Student: One glutamate on a strand of the target, a peptide methionine sulfoxide reductase from Roseobacteraceae, touches both chains of our antibody Fv.

The target is: MAAFQALPAGTHIGKYQGARYVFSKTSFANGKSWKLVAEQLDGPDYISLNLYALQDRTVIRPCEMSLSKVCDFILGLRPEPEDQ

The starting binder is: VH: DVQLQESGPSLVKPSQTLSLTCSVTGDSITSNYWSWIRKFPGNRLEYMGYVDADGGTTYNPSLKSRISITRDTSKNQYYLDLNSVTTEDTATYYCANGHLSYWGQGTLVTVSA VL: DIVLTQSPATLSVTPGNSVSLSCRASQSIASFLHWYQQKSHESPRLLIKYVKYLLSGIPSRFSGSGSGTDFTLSINSVETEDFGMYFCQQSDQDIPTFGGGTKLEIK

Co-folded model of the target and the binder:
């Protein structure tokens, strides 16, 4: 959760496992829900998830792939500073 | 590295089912989602639907009553079935990964009596 | 559904000159706009994701700009291999849609 919150909002470049990704973090519902999509620029990988902030917990919902895949991506993604 | 190849008949009669196969190499079809797109005469592109990593499907509402996308994970293939075709379904059919960064060659399917 | 309107439908250009292709969305799609090239007898080739991010291997003469509803693909100093169809595509919805295309042809 802290790793997701540290990601910058909007569309940026980052690295994951040595590959470049474009990712986009956007909010809904007055900042209570978030969407993250990411796409590998030099390969086939794609990440999509929703994050819902409920009153007593946070829920991650992958859109088209496994929960472990999206969690590993969030933990390993390192934004590049050029888009600040 | 990721390669997709469509296969199936090039001619289908009206009212029949159009059935196509996409063979994927270089990636597992269970790692992400995979789609079908078609291009009509006159260059209009239509995203038809996808099958996700868990085998769930999402279809273009314009096709929902006629379309089925299935897969065989042991063959690393996924399939398009389009029921009750008309001449308006004549198009070049593409398979692609779901976010459309890798595409097959495309196969022309003509619906004609 | 989100309609993408591309203009002009056909654009004739002498190699070496620069061009801009327009894509307009019927509602805001933020930055969820992508560009493809399709040459005769080929499948679509992804050029640009999220307005401005070039895929690996795409020449730097291609660039993208815009946000919201108005988007532009620019080609600096068009080369002969650049002629063909160009499509925009939105991913703001689960089922994406495409523009009608711009044909880039030799003048």
């Amino acid at each position: 959760m802290a790793a997701f919150q540290a990601l910058p909002a909007g569309t940026h470049i980052g690295k994951y496992q040595g590959a470049r990704y474009v990712f986009s973090k956007t909010s809904f519902a007055n900042g209570k829900s978030w969407k993250l999509v990411a796409e590998q620029l030099d390969g086939p990988d794609y990440i999509s998830l929703n994050l819902y902030a409920l009153q007593d917990r946070t829920v991650i919902r992958p859109c088209e792939m496994s929960l472990s895949k999206v969690c590993d991506f969030i933990l390993g993604l390192r934004p590049e500073p050029e888009d600040q | 590295d990721v390669q997709l190849q469509e296969s199936g008949p090039s001619l289908v009669k009206p009212s029949q089912t159009l059935s196509l196969t996409c063979s994927v190499t270089g990636d597992s079809i269970t790692s992400n989602y995979w789609s079908w797109i078609r291009k009509f005469p006159g260059n209009r592109l239509e995203y038809m639907g996808y099958v996700d990593a868990d085998g769930g499907t999402t279809y273009n509402p314009s096709l929902k009553s006629r379309i089925s996308i299935t897969r065989d994970t042991s063959k690393n293939q996924y399939y398009l079935d389009l029921n009750s075709v008309t001449t308006e379904d004549t198009a070049t059919y593409y398979c692609a990964n779901g976010h459309l960064s890798y595409w097959g060659q495309g196969t022309l399917v003509t619906v004609s009596a | 559904d989100i309609v993408l309107t591309q203009s002009p439908a056909t654009l004739s250009v002498t190699p070496g000159n620069s061009v801009s292709l327009s894509c307009r969305a019927s509602q805001s799609i933020a930055s969820f706009l992508h560009w493809y090239q399709q040459k005769s007898h080929e499948s679509p080739r992804l050029l640009i994701k999220y307005v401005k991010y070039l895929l690996s291997g795409i020449p730097s003469r291609f660039s993208g700009s815009g946000s919201g509803t108005d988007f532009t693909l620019s080609i600096n100093s068009v080369e002969t291999e650049d002629f063909g169809m160009y499509f925009c595509q939105q991913s703001d919805q689960d089922i994406p849609t495409f523009g009608g295309g711009t044909k880039l042809e030799i003048k």

Tutor: That is target Glu39, numbering each chain sequentially rather than by an antibody scheme. Every structure and binding effect here comes from computation, not measurement.

Student: Heavy Asn32, in CDR-H1, rests against target Tyr46 and hydrogen-bonds to its backbone. Does N32F hurt binding?

Tutor: Yes, it is predicted to. The variant has no reliable pose, so the reason is uncertain, but phenylalanine is bulkier and cannot make that side-chain bond.

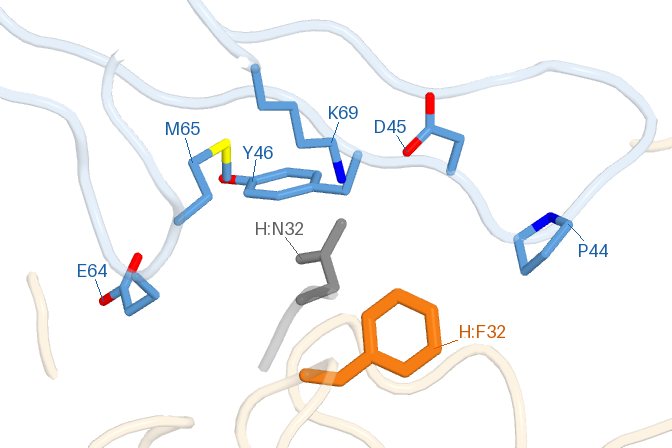
Heavy N32F near target Pro44 and Tyr46, with the old side chain gray, the new one orange and target residues blue. Throughout, dashed lines are the polar contacts of just the one model drawn; only those that persist from model to model count as bonds in the text.

Student: Heavy Tyr33 lies against target Tyr46 and Glu64, while heavy Asp54, in CDR-H2, has no steady contact. After Y33K and D54N, how well does it bind?

Tutor: Far better, by prediction, and this becomes the parent sequence. Lys33 forms a salt bridge with Glu64, which Asn54 just brushes. Adding a positive charge and removing a negative one plausibly suits that acid, though the credit cannot be divided. Heavy Asn32 now bonds to the backbone of target Pro44.

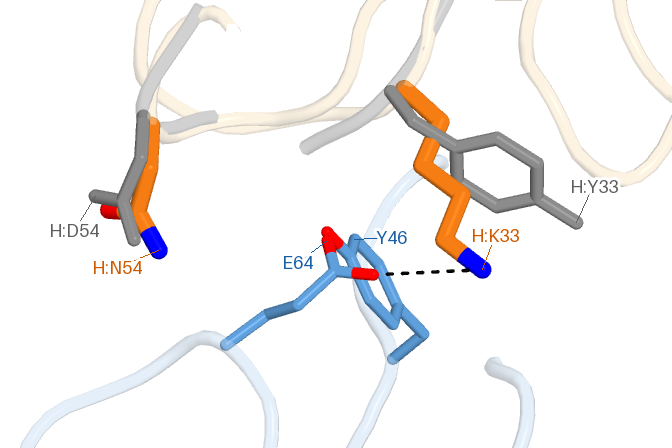
Heavy Y33K and D54N by target Tyr46 and Glu64, with the old binder overlaid on the new pose.

Student: Besides that bond, heavy Asn32 still touches target Tyr46. Light Leu54, in CDR-L2, grazes target Arg20 and Leu41. Do heavy N32S and light L54R reduce binding?

Tutor: Yes, modelled binding falls. Ser32 only skims Pro44 and Tyr46, Arg54 gains nothing, and light Lys52 loses a salt bridge to target Glu82. Serine may be too short, but either mutation could be responsible.

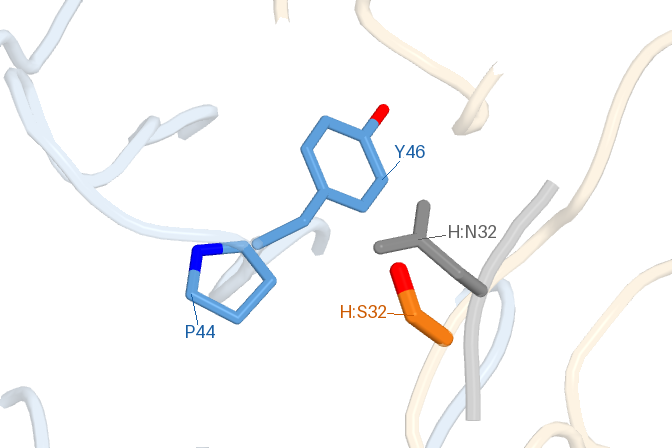
Heavy N32S beside target Pro44 and Tyr46.

Student: In CDR-L2, light Tyr53 covers target His12, Ile13, Val22 and Leu41, and light Ser56 hydrogen-bonds to target Asp42. Do Y53H and S56D loosen the hold?

Tutor: Yes, the predicted hold is much weaker, with no dependable pose. Histidine offers that largely hydrophobic patch less surface, and aspartate might repel Asp42.

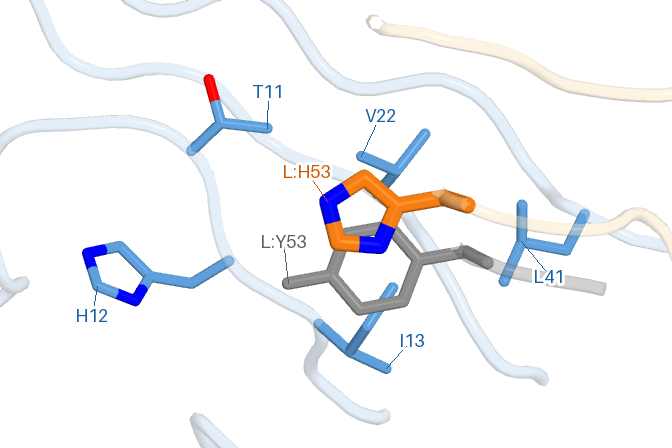
Light Y53H with target His12, Ile13, Val22 and Leu41.

Student: Take heavy N32D, at the bond to target Pro44, with light Y53D, on that same patch. Tell me plainly whether they help or harm.

Tutor: They harm predicted binding severely, and no trustworthy pose emerges. Aspartate lacks asparagine's amide hydrogens to donate, and charge is probably costly against Ile13 and Val22.

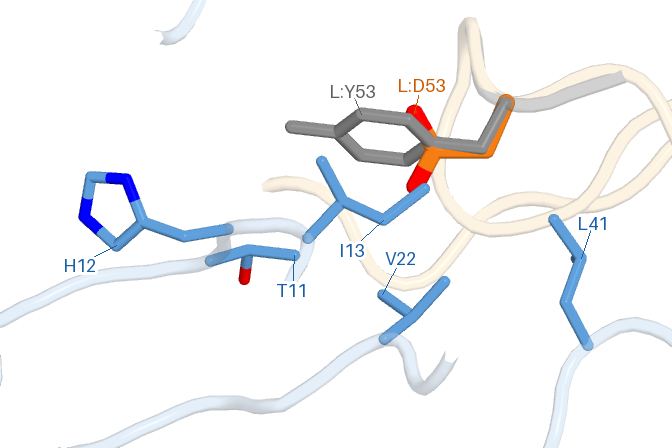
Light Y53D, overlaid on the parent's pose, near target Ile13, Val22 and Leu41.

Student: Heavy Lys33 pairs with target Glu64, and light Ser31, in CDR-L1, grazes target Thr11. Do heavy K33F and light S31T hurt?

Tutor: Yes, the computed loss is large, and the pose is uncertain. Phenylalanine cannot form the salt bridge, my main suspect, though the threonine is not tested alone.

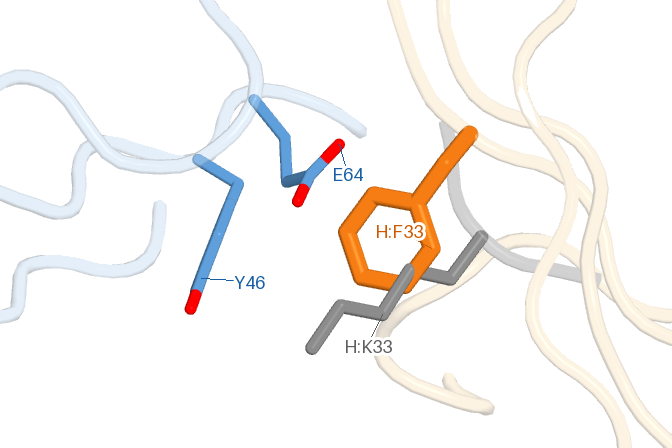
Heavy K33F near target Tyr46 and Glu64.

Student: Light Phe32, in CDR-L1, leans on target Ser24. How well does F32Y bind?

Tutor: Less well than the parent sequence, in the prediction. Tyr32 hydrogen-bonds to Ser24 in place of the packing. Perhaps that bond does not repay stripping water from the hydroxyl.

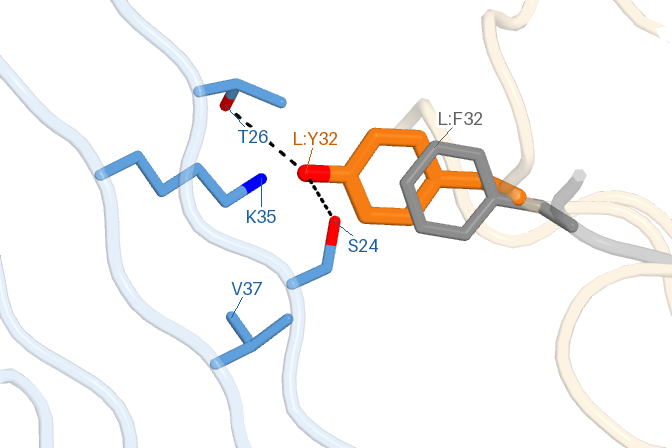
Light F32Y with target Ser24, Thr26, Lys35 and Val37.

Student: Light Tyr50, in CDR-L2, contacts target Thr11 and Val22 and hydrogen-bonds to Glu39. Does light Y50W reduce binding when joined by heavy N32S, at target Pro44 and Tyr46?

Tutor: Yes, a reduction is expected. Trp50 spreads onto target Phe23, Ser24 and Val37 but loses the Glu39 bond. Ser32 keeps the Pro44 bond here but leaves Tyr46. The broader ring apparently cannot make up for the pair's losses.

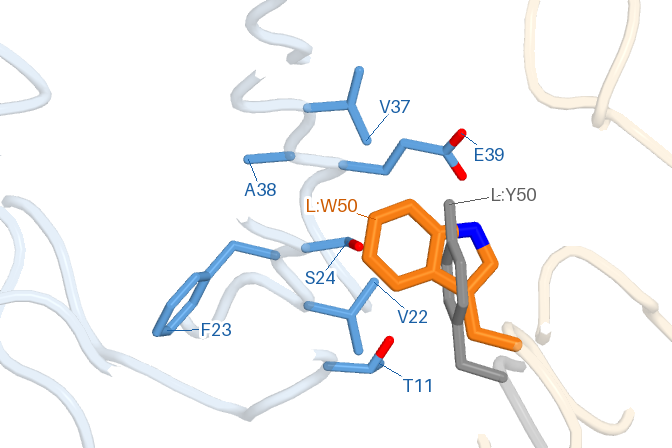
Light Y50W with target Thr11, Val22, Phe23, Ser24, Val37 and Glu39.

Student: Heavy Ser101, in CDR-H3, scarcely reaches target Gly43. Does S101D weaken the grip?

Tutor: Yes, the modelled grip is far weaker. Asp101 sits close to target Glu39, so repulsion is the likely cause. Light Lys49 and Leu55 also lose contact with target Leu41.

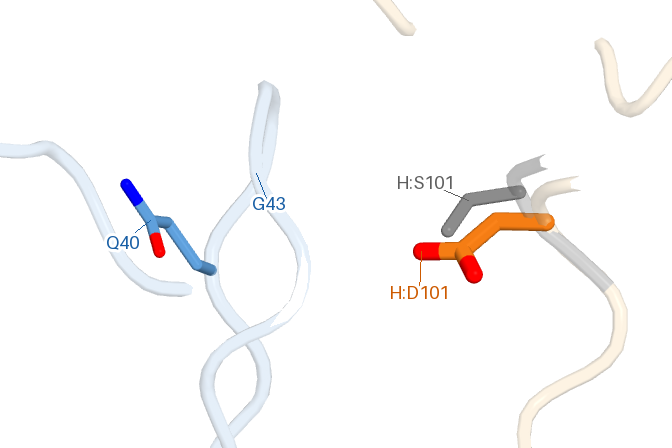
Heavy S101D near target Gln40 and Gly43.

Student: Heavy Ser31, in CDR-H1, brushes target Tyr46, and heavy Asn54 brushes target Glu64. Do S31R and N54S help or harm?

Tutor: They harm computed binding. Arg31 remains marginal, Ser54 has no steady partner, and heavy His99 gains a hydrogen bond to target Glu39. These contacts do not explain the decline.

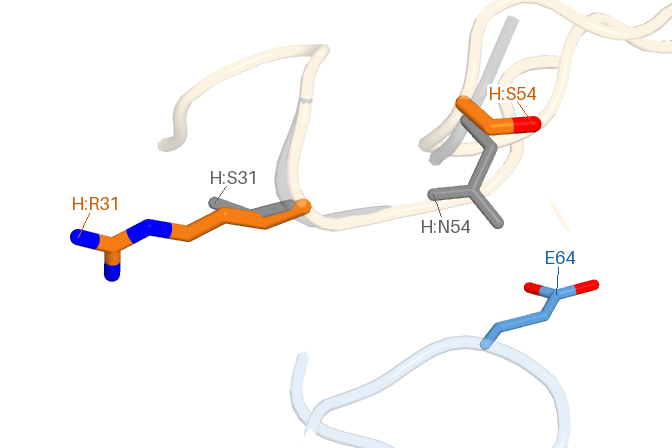
Heavy S31R and N54S, with target Glu64.

Student: Heavy Lys33 has its bridge to target Glu64, and light Leu55, in CDR-L2, rests on target Leu41. Do heavy K33R and light L55D hurt?

Tutor: Yes, greatly, the prediction says. Arg33 preserves the bridge, but Asp55 hardly reaches Leu41. Light Lys52 loses its bridge to target Glu82, and light Ser56 its backbone bond to target Asp42. I suspect the added acid beside an already acidic loop, without clearing arginine.

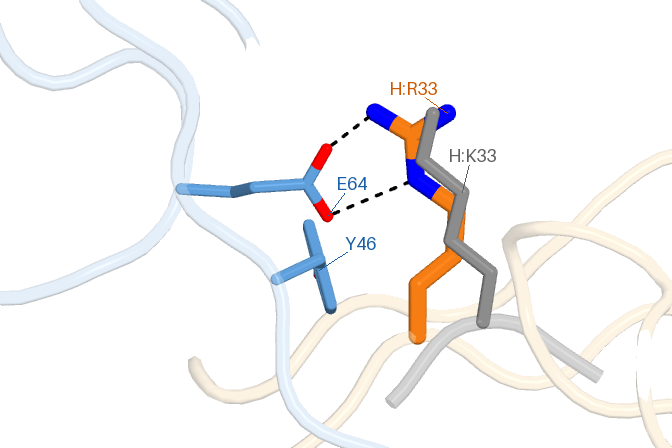
Heavy K33R beside target Tyr46 and Glu64.

Student: Heavy Ser101 and light Ser31 only graze target Gly43 and Thr11, respectively. After heavy S101Q and light S31D, how is binding?

Tutor: Predicted to be about as before, so the parent sequence stays. Gln101 hydrogen-bonds to the backbone of target Leu41, and Asp31 to Thr11. Those gains may be offset by lost light-chain contacts with Leu41 and target Glu82.

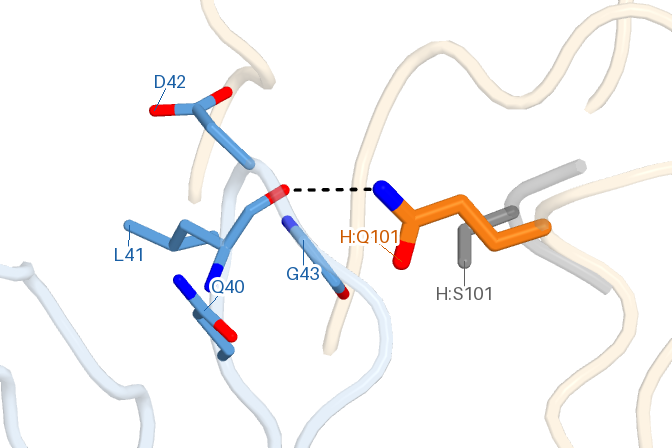
Heavy S101Q by target Gln40, Leu41, Asp42 and Gly43.

Student: Light Tyr53 covers the patch around target Ile13 and Val22, while light Leu54 skims target Arg20 and Leu41. Do Y53K and L54Y reduce binding?

Tutor: Yes, sharply in the model, which finds no convincing pose. Losing the flat ring on that patch could explain it, as could extra bulk next door.

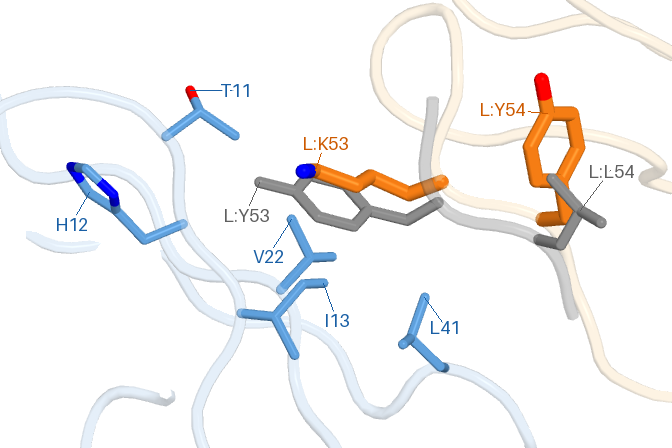
Light Y53K and L54Y near target His12, Ile13, Val22 and Leu41.

Student: Light Leu55 sits against target Leu41. Does L55R alone loosen the hold?

Tutor: No, the predicted hold becomes firmer, and this is the new parent sequence. Arg55 hydrogen-bonds to the backbone of Leu41. Its positive charge may also suit nearby target Glu39 and Asp42, consistent with the poor showing of the variant carrying aspartate here.

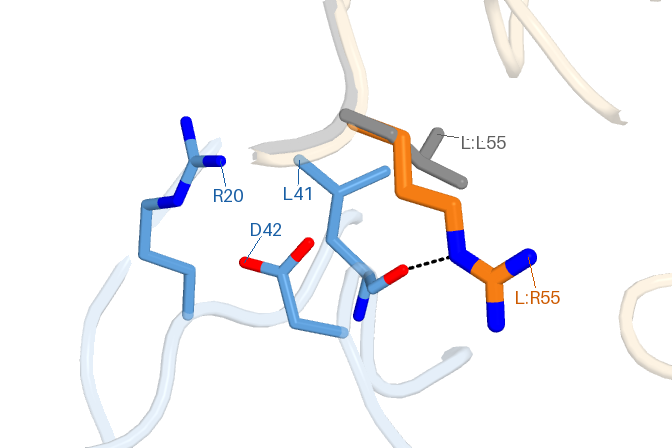
Light L55R with target Arg20, Leu41 and Asp42.

Student: Heavy Asp27, in CDR-H1, touches target Pro44, and light Leu54 now bonds through its backbone to target Arg20. Do heavy D27M and light L54S help or harm?

Tutor: They help predicted binding, and both enter the parent sequence. Those contacts persist, and light Ser31 settles against target Thr11. Methionine may suit proline's nonpolar ring better than an acid does, while a backbone bond needs no large side chain. Neither mutation is isolated.

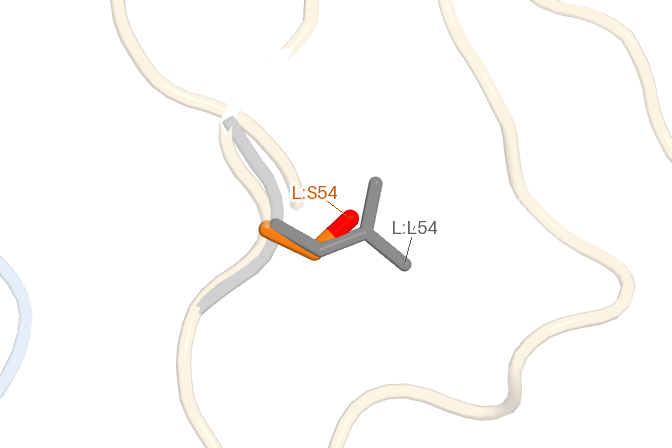
Light L54S, with no target residue near enough to draw.

Student: Heavy Asn32 still bonds to the backbone of target Pro44 and touches Tyr46. Does N32L hurt?

Tutor: Yes, computed binding drops. Leu32 contacts both residues but loses the bond, and heavy Lys33 and Asp52 no longer pack against target Glu64. Taken with the other variants here, this suggests the position wants both asparagine's reach and its hydrogen-bond donor.

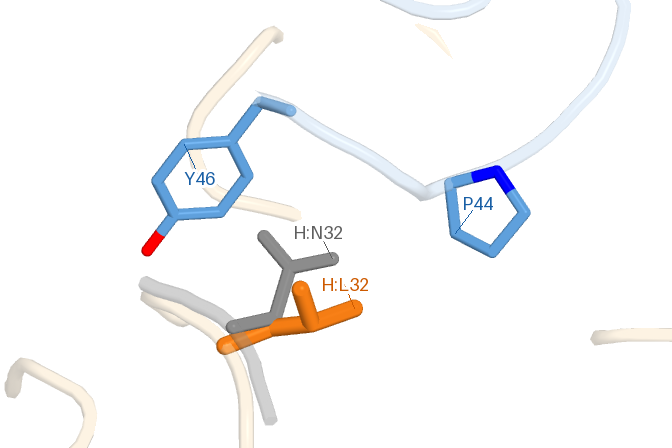
Heavy N32L beside target Pro44 and Tyr46.

Student: Heavy Tyr102, in CDR-H3, lies on target Gly43 and Pro44. Light Tyr53 covers target His12, Ile13 and Val22 and now hydrogen-bonds to Glu82. After heavy Y102V and light Y53K, how well does it bind?

Tutor: Much less well, by prediction. Val102 barely reaches Pro44, and Lys53 lies along the patch without bonding to Glu82. Both rings probably supply a fit that their replacements lack, though their shares are unknown.

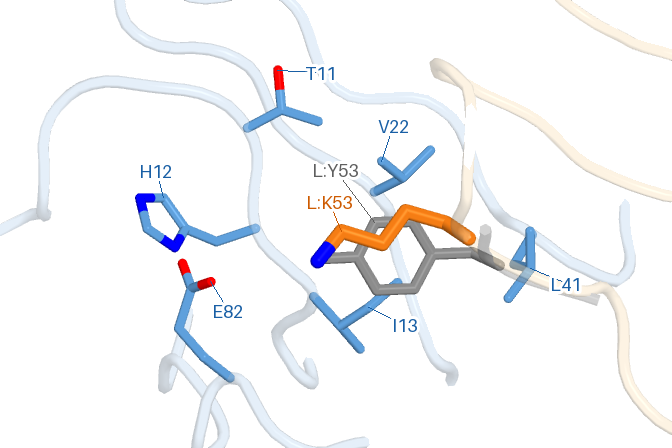
Light Y53K with target His12, Ile13, Val22 and Glu82.

Student: Which design comes out best overall?

Tutor: The one carrying heavy D27M, Y33K and D54N with light L54S and L55R. It has a confidently modelled interface and is predicted to bind far better than the start.

Its sequence is: VH: DVQLQESGPSLVKPSQTLSLTCSVTGMSITSNKWSWIRKFPGNRLEYMGYVDANGGTTYNPSLKSRISITRDTSKNQYYLDLNSVTTEDTATYYCANGHLSYWGQGTLVTVSA VL: DIVLTQSPATLSVTPGNSVSLSCRASQSIASFLHWYQQKSHESPRLLIKYVKYSRSGIPSRFSGSGSGTDFTLSINSVETEDFGMYFCQQSDQDIPTFGGGTKLEIK

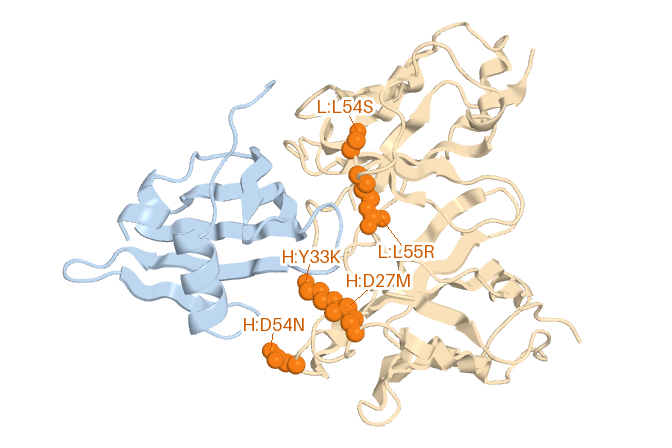
The final complex, with the target pale blue, the binder pale orange and side chains differing from the start as orange spheres.

Student: So what does this target want?

Tutor: The predictions favor positive side chains facing its acids: heavy Lys33 at Glu64, light Lys49 at Glu39 and light Lys52 at Glu82. They favor hydrogen-bond donors for its exposed loop backbone: heavy Asn32 at Pro44 and light Arg55 at Leu41. Light Tyr50 and heavy His99 also bond to target Glu39, and light Ser56 to target Asp42.

Nonpolar surfaces appear to want rings, with light Tyr53 over target Ile13 and Val22, and heavy Tyr102 on target Pro44, although both are only changed alongside other mutations. Keep light Phe32 too.

The predictions argue against new acids near target Glu39 and Asp42, hydrophobic replacements for heavy Asn32, and assuming that an extra hydrogen bond or a bigger ring must help.